User: My target is an anti-sigma factor antagonist from Eubacteriales, or possibly one domain of it, and my binder is a 93-residue miniprotein.

Target: MIIKIYRDNKTVYVKPKGAISFLTINEIKKQVYDFINADDTVLVMDLSKVDFIDSSGIGLLISFLKHMKKRGGKVVLEYPKLGVQKLLEMTRIDQLFEVKKKPEPTTGSWQEFL

Starting binder: DDDDDEDDDDDDDFEVFRQLGIIAFKMLQEIRRLREERGIESADDDEILFYLNNMLVARYLGDPEQFEKILKELGEIVGEEIVEEVLNKIMGQ

The two are predicted to dock like this:
């Protein structure tokens, strides 16, 4: 499991790659919580390179949400791939988070108009 | 220090979801065993696992409509009788 984590101002960016599953979940949880400090107010989960997420991954996202809410912060989920987005919608977890879908700069019809 | 009880609610939910992931994997293994035993062609393990995880989360969150929808779709992929047998074996006791 490869995970990139960095801070910009008071925002922590977490960029997992591959699968977020019961096999990797404890390592991801540890790396993120070891990195977060008391001043961080936003956690951004970049899901654009996540190919698969299972039930344990859902639980991790909820854990992050509860943790950040306790300090008055928030969790933003960015750019889930179709399969991950579908999981979030089918479990209705997307309603708990701010989810930023990938913009359609190439499919916003402007490309086909031009 | 020794704040070992202050996040019990968070840890309980996380541990439940982690266990659901493990259960989904065990169900996948049993589905594969039964299909191989019965000479049925292999299916896409990732697709099966996707439906298993969705189904278990829907059940945990108390969404029976979603649970039944996913159960039906999974049955179409791997066989309704196999799904029923695996559910009974893994979750029925």
């Amino acid at each position: 499991m490869i995970i990139k984590i960095y801070r910009d101002n008071k925002t922590v960016y977490v960029k997992p790659k591959g699968a977020i599953s019961f096999l990797t979940i404890n390592e991801i949880k540890k790396q993120v919580y070891d990195f977060i400090n008391a001043d961080d107010t936003v956690l951004v989960m970049d899901l654009s390179k996540v190919d698969f997420i299972d039930s344990s991954g859902i639980g991790l996202l909820i854990s992050f949400l509860k943790h950040m809410k306790k300090r008055g912060g928030k969790v933003v989920l960015e750019y889930p791939k179709l399969g991950v987005q579908k999981l979030l919608e089918m479990t209705r977890i997307d309603q708990l988070f701010e989810v930023k879908k990938k913009p359609e700069p190439t499919t916003g019809s402007w490309q086909e108009f031009l | 220090d020794d704040d070992d009880d202050e996040d019990d609610d968070d840890d309980d939910d996380f541990e439940v979801f982690r266990q659901l992931g493990i259960i989904a994997f065990k169900m996948l293994q049993e589905i594969r065993r039964l299909r191989e035993e019965r000479g049925i062609e292999s299916a896409d393990d990732d697709e099966i696992l996707f439906y298993l995880n969705n189904m278990l989360v829907a059940r945990y969150l108390g969404d029976p409509e979603q649970f039944e929808k996913i159960l039906k779709e999974l049955g179409e992929i791997v066989g309704e009788e196999i799904v029923e047998e695996v559910l009974n074996k893994i979750m029925g006791q």

Where do they meet?

Expert: The binder's first helix lays F14, F17 and R18 against target residues I25, K29 and the stretch from S55 to I62, while its I22 and F25 meet target F22. The binder's second and third helices cover target F52, K86, L87, M90 and T91, and its N53 hydrogen-bonds to target S55. Binder aspartates form salt bridges with target K29, K66, K70 and R92. All structures and binding effects here are computed, not measured.

User: Each mutant edits the running best, which begins as the starting binder. What do D10S, F14E, F17M and F25L do together?

Expert: They are predicted to weaken binding greatly, and no reliable pose emerges. Binder D10 pairs with target K66 and K70, F14 lies against target I25, K29 and L60, F17 against S55, I58, G59 and I62, and F25 against F22. Losing three rings and putting a charge beside greasy residues probably costs too much, but the edits cannot be separated.

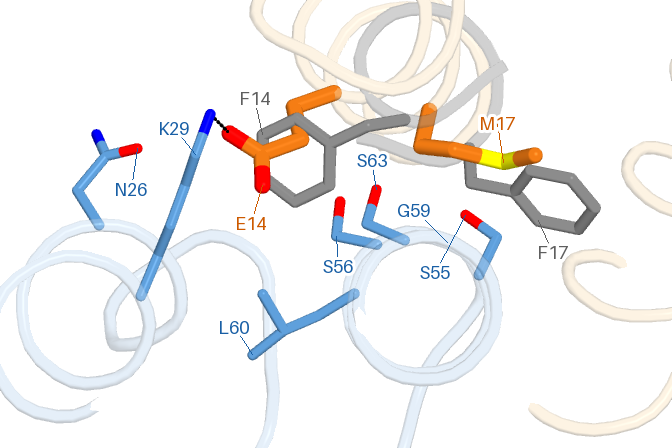
F17M and F14E near target K29, S55, G59 and L60, with old side chains gray, new ones orange and target residues blue. These views use one predicted model apiece and draw its polar contacts as dashes; the description keeps to bonds found in a majority of the models.

User: What about G21F, L49V and V57A?

Expert: The modelled interface deteriorates sharply, leaving the binder's placement uncertain. Binder G21 sits just off target F22, D54, S55 and S56, where a ring may not fit. The other edits shorten side chains that reach target F52 (from L49) and S55 and T91 (from V57).

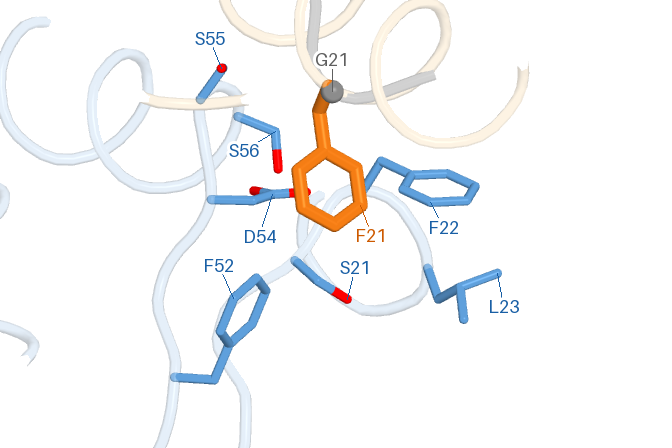
G21F, overlaid on the earlier pose, with target F22, D54, S55 and S56.

User: And F14L, L20W and Q66R?

Expert: The modelled interaction gets far weaker, with no dependable pose. Leucine offers target I25, K29 and L60 less surface than F14 does, and tryptophan adds bulk where L20 only grazes target S55. Arginine brings a charge next to target M90. Any of these could contribute.

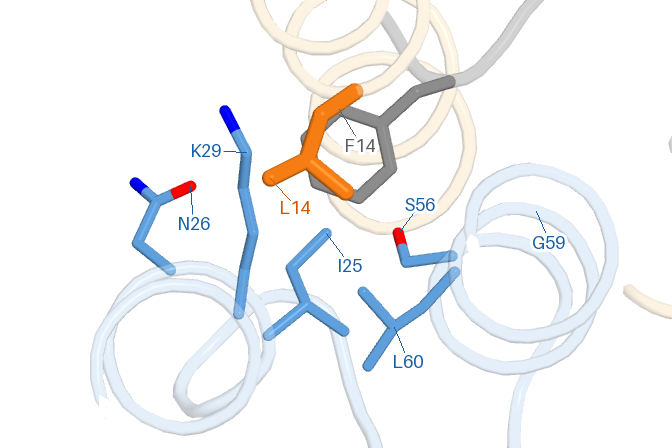
F14L with target I25, K29 and L60.

User: How do D46E and Q66L fare?

Expert: They are predicted to strengthen binding, and this mutant becomes the running best. Binder Q66 rests on target M90 and hydrogen-bonds to its backbone; leucine gives up the bond but keeps the packing, plausibly suiting the nonpolar methionine better. Binder N54 also gains contact with target T91. Position 46 has no steady contact before or after, though its share is not isolated.

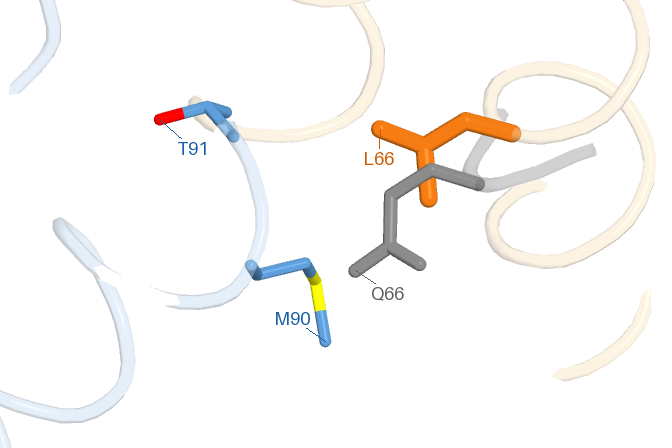
Q66L beside target M90 and T91.

User: What happens with N53L and L61F?

Expert: This pair is predicted to be severely damaging, and the pose becomes unreliable. Binder N53 lies against target D54 and hydrogen-bonds to both the backbone and side chain of S55, which a leucine side chain cannot do. That is a likely cause, although L61F also adds bulk near target T91 and I93.

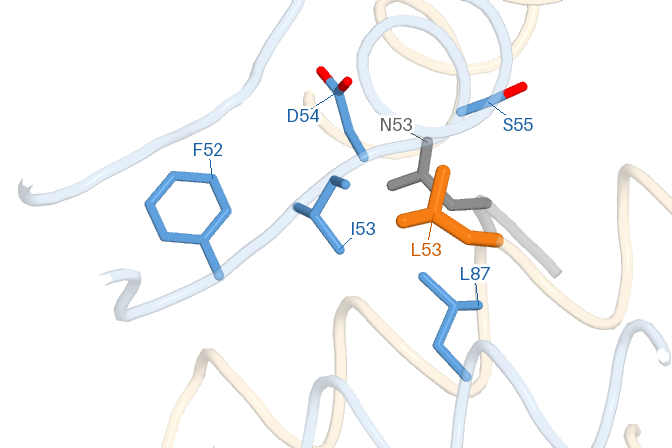
N53L with target F52, D54 and S55.

User: What about R18L with L20P?

Expert: Predicted binding weakens greatly, and the model cannot settle on a pose. Binder R18 lies along target I25 and S56. A proline at position 20 removes a backbone hydrogen-bond donor and may distort the first helix, so this says little about leucine at 18.

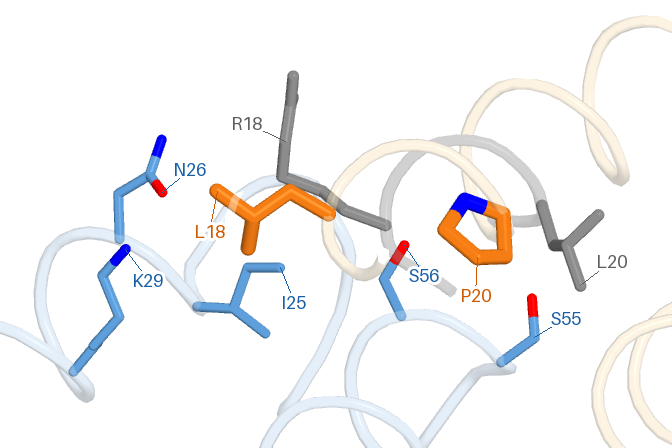
R18L and L20P near target I25, S55 and S56.

User: And F14Y, R18K and F25Q?

Expert: The modelled interface deteriorates badly, with no trustworthy placement. Tyrosine adds a hydroxyl near target I25 and L60, lysine keeps the charge of R18 but changes its shape, and glutamine takes away the ring that meets target F22. The added polarity may suit these nonpolar partners poorly.

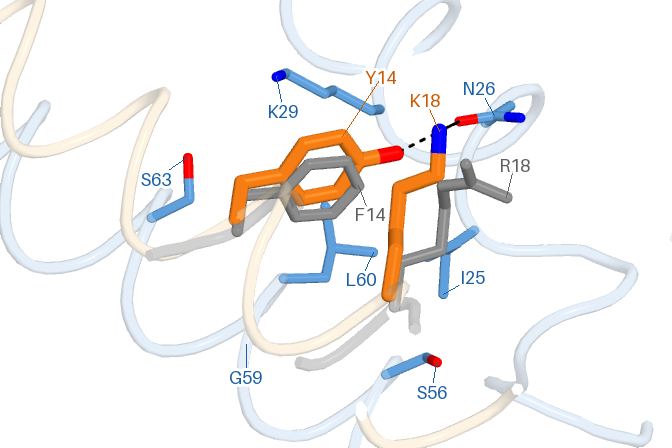
F14Y and R18K near target I25, K29, S56 and L60.

User: What do R18E and E46K do?

Expert: They make the modelled interaction much weaker and the pose uncertain. Both reverse a charge. Binder E46 has no steady target contact, so suspicion falls on losing R18 from target I25 and S56, though a longer-range electrostatic effect from either edit is possible.

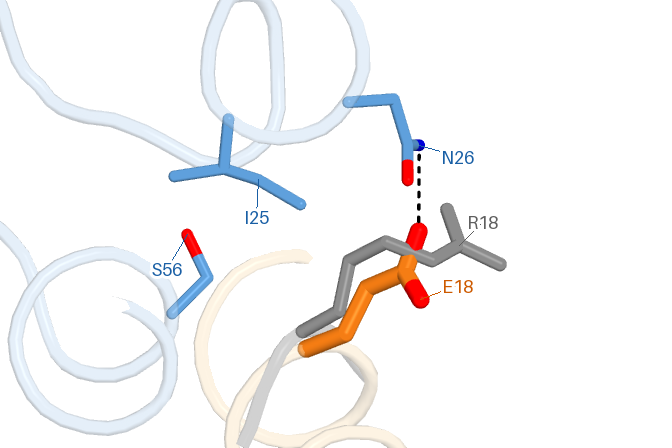
R18E with target I25, N26 and S56.

User: How about F14T and F50W?

Expert: They are predicted to weaken binding considerably. Binder W50 keeps the contacts of F50 with target K86, L87 and M90, whereas T14 reaches only target K29 and loses I25 and L60. Binder R18 shifts from target S56 to F22. The lost nonpolar cover at 14 is the likelier cause, without clearing tryptophan.

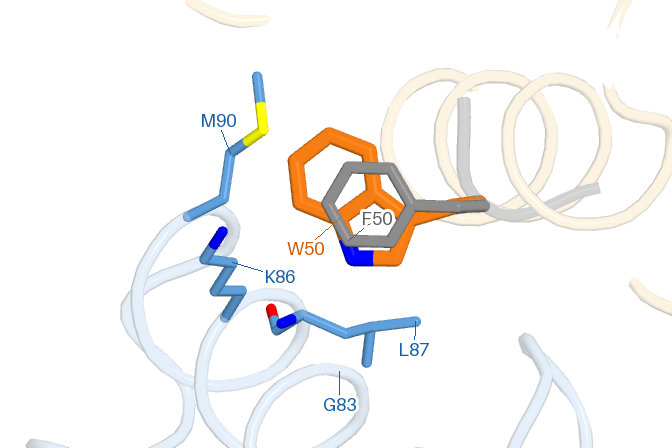
F50W with target G83, K86, L87 and M90.

User: And E6S with D13K?

Expert: The modelled interaction gets far weaker, and no convincing pose remains. Binder E6 has no steady contact, but D13 forms a salt bridge with target K66. A lysine there would face another positive charge, which probably explains much of the loss.

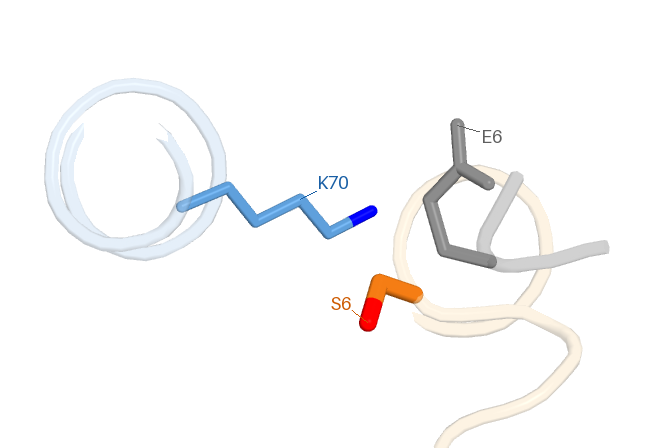
E6S, overlaid on the earlier pose, with target K70.

User: What about E6A, D13E, F17Y and A43L?

Expert: The modelled interface improves, and all four edits pass into the running best. Binder E13 keeps the salt bridge to target K66. Y17 keeps the contacts with target S55, I58, G59 and I62 and the backbone hydrogen bond to S56, while binder L66 gains target T91. Positions 6 and 43 make no steady contact. So little changes that the contacts do not clearly explain the gain.

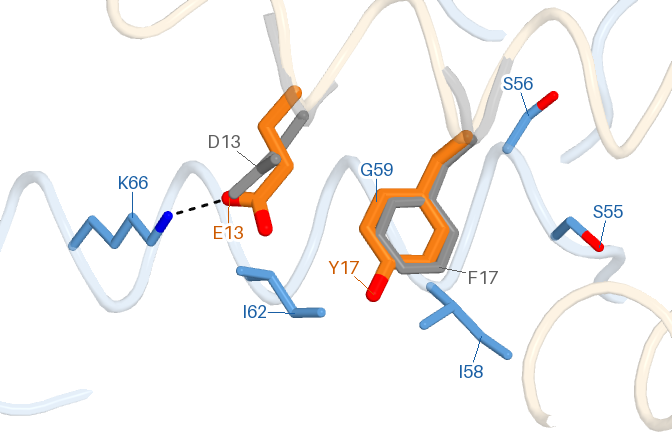
F17Y and D13E with target S55, I58, I62 and K66.

User: What follows from Y17F, F50Y and E73D?

Expert: They are predicted to weaken binding. Binder F17 makes the same contacts as Y17. Y50 keeps target L87 but leaves K86 and M90 for F52, I53, G83 and a hydrogen bond to the backbone of D51, while D73 loses a faint touch on target M90. Uncovering M90 may matter, but so may the reversal at 17.

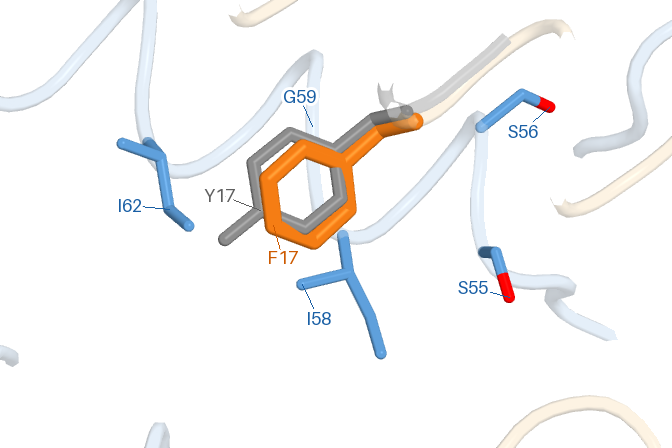
Y17F with target S55, I58, G59 and I62.

User: And D5E, N54A and K69F?

Expert: This combination is predicted to be advantageous and becomes the running best. Binder A54 keeps target M90 but gives up L87 and T91, F69 brushes M90, and position 5 stays without steady contact. Binder N53 loses a hydrogen bond through its own backbone to target S55. Less polar surroundings for M90 may outweigh these losses, and alanine also favors a helix.

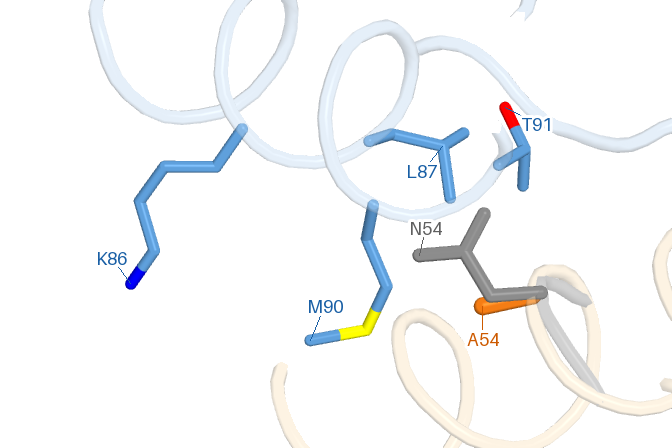
N54A with target L87, M90 and T91.

User: What about Y17F, F50I and L66R?

Expert: The modelled interface deteriorates steeply, and the pose is no longer dependable. The binder loses its hydroxyl at 17 and the ring that covers target K86, L87 and M90. Arginine also replaces the leucine against M90, plausibly a poor match for a methionine, though it never appears alone.

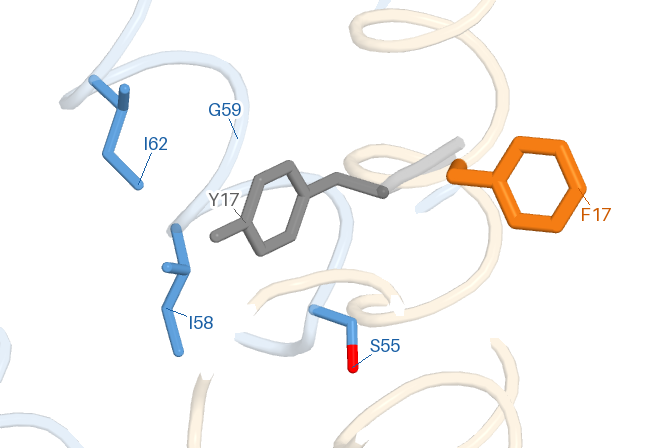
Y17F, overlaid on the earlier pose, with target S55, I58, G59 and I62.

User: How do Y51Q, N53H, V57F and D63Y fare?

Expert: They are predicted to be very damaging, with no reliable placement. Histidine may not reproduce the hydrogen bonds from binder N53 to target S55, and a ring at 57 may crowd target S55 and T91. D63Y removes the salt bridge to target R92, while Y51 only skims target M90.

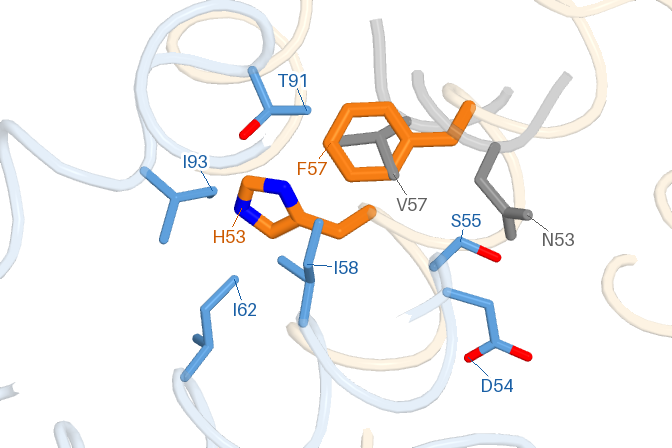
V57F and N53H near target D54, S55 and T91.

User: And D11E, L20N, G21A and Y51F?

Expert: The modelled interaction gets much weaker. Binder E11 still pairs with target K29, N20 still grazes S55, F51 now rests on M90, and A21 presses against F22, D54 and S56. These added contacts do not explain the loss directly. Even a methyl at 21 may be too much, or asparagine at 20 may destabilize the helix.

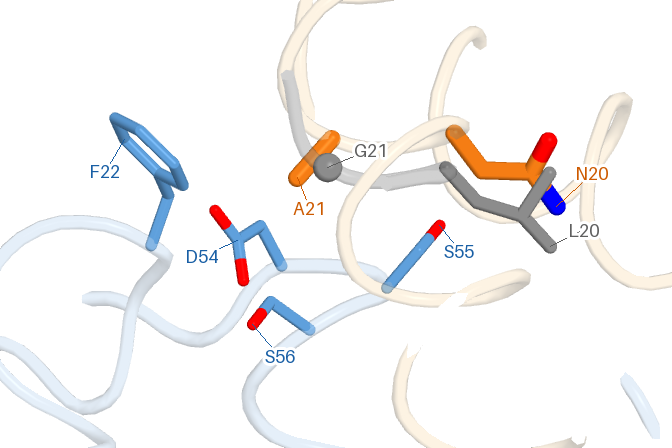
G21A and L20N with target F22, D54, S55 and S56.

User: What do E13Q, F14Y, F50L and N53R do?

Expert: Predicted binding weakens drastically, leaving the pose in doubt. Glutamine cannot form the salt bridge to target K66, and arginine is probably too long to copy the bonds of N53 to target S55. The binder's rings against target I25 and L87 change as well, so no single cause stands out.

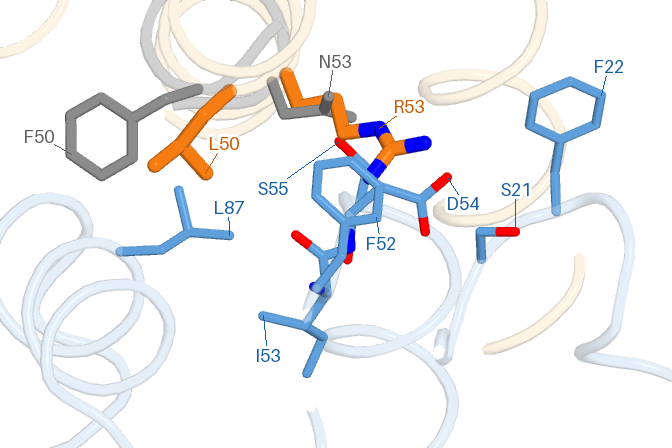
F50L and N53R, overlaid on the earlier pose, with target F52, D54, S55 and L87.

User: What about A6L, D10N, E41T and F50V?

Expert: They are predicted to be tolerated, with about the same result, so the running best stays. Binder V50 keeps only target L87, but Y51 now hydrogen-bonds to target K86. Binder N10, where aspartate only grazes target K66, rests against K66 and hydrogen-bonds to target S63. L6 and T41 make no steady contact. The gains may offset the missing ring.

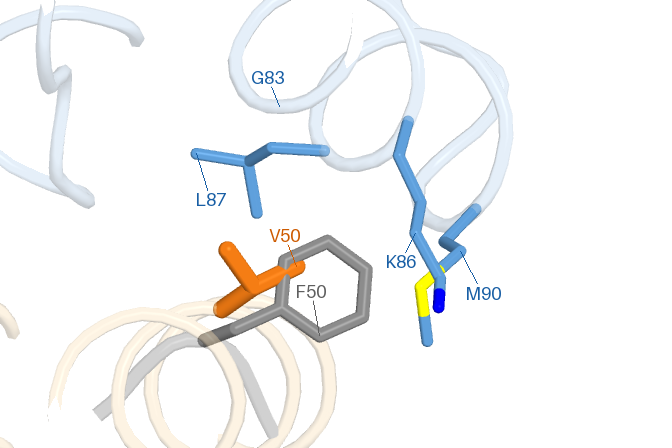
F50V with target K86, L87 and M90.

User: And A6L, F14W, A54G and L66F?

Expert: The modelled interface deteriorates greatly, with no credible pose. Tryptophan may be too large for the space by target I25, K29 and L60. Glycine removes a methyl from target M90 and may loosen the helix, while F66 adds bulk at the same methionine. A6L, also in the tolerated mutant, is less suspect.

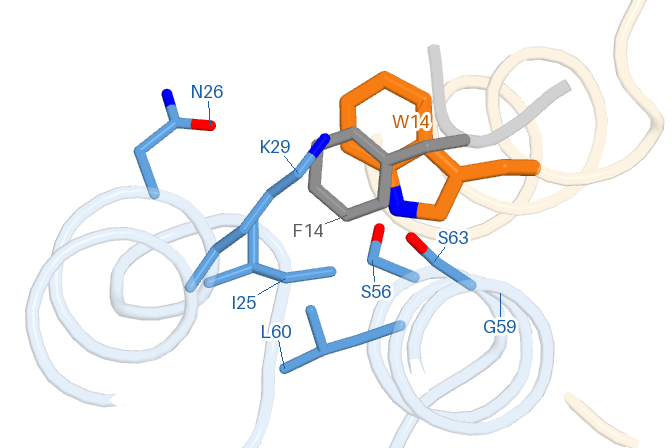
F14W with target I25, K29 and L60.

User: Which design comes out best overall?

Expert: The one carrying D5E, E6A, D13E, F17Y, A43L, D46E, N54A, Q66L and K69F. Its modelled interaction is far stronger than the starting binder's, and its interface is predicted with confidence.

Final binder: DDDDEADDDDDDEFEVYRQLGIIAFKMLQEIRRLREERGIESLDDEEILFYLNAMLVARYLGDPELFEFILKELGEIVGEEIVEEVLNKIMGQ

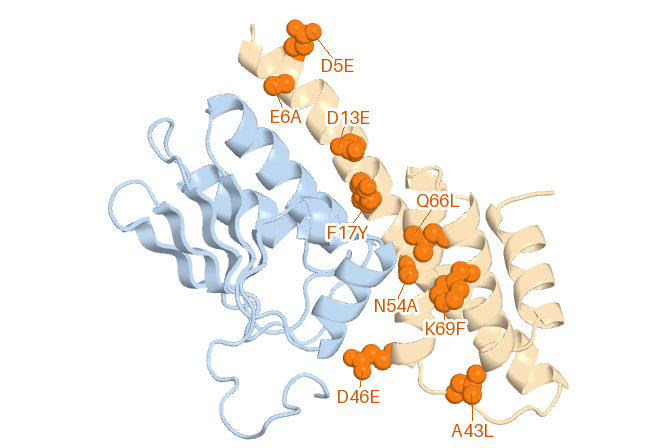
The final complex, target pale blue and binder pale orange, with side chains that differ from the start as orange spheres.

User: So what does this target want from a binder?

Expert: Edits always come in groups, so each preference is an inference. On the binder's first helix, the predictions favor phenylalanine at 14 against target I25, K29 and L60, and an aromatic ring at 17, tyrosine in the best design, against target I58, G59 and I62. They also favor keeping R18 beside target I25, I22 and F25 on target F22, and glycine at 21, where room looks scarce.

Elsewhere they favor binder N53 for its hydrogen bonds to target S55, with L49 on target F52 and V57 on target S55 and T91. Target M90 appears to want nonpolar neighbors, here binder F50, A54, L66 and I70, although valine at 50 is tolerated alongside other edits. Acidic binder residues at 11, 13 and 63 suit target K29, K66 and R92.

The predictions argue against replacing binder F14, R18 or N53, enlarging G21 or V57, putting proline in the first helix, and placing a positive charge opposite target K66 or beside target M90.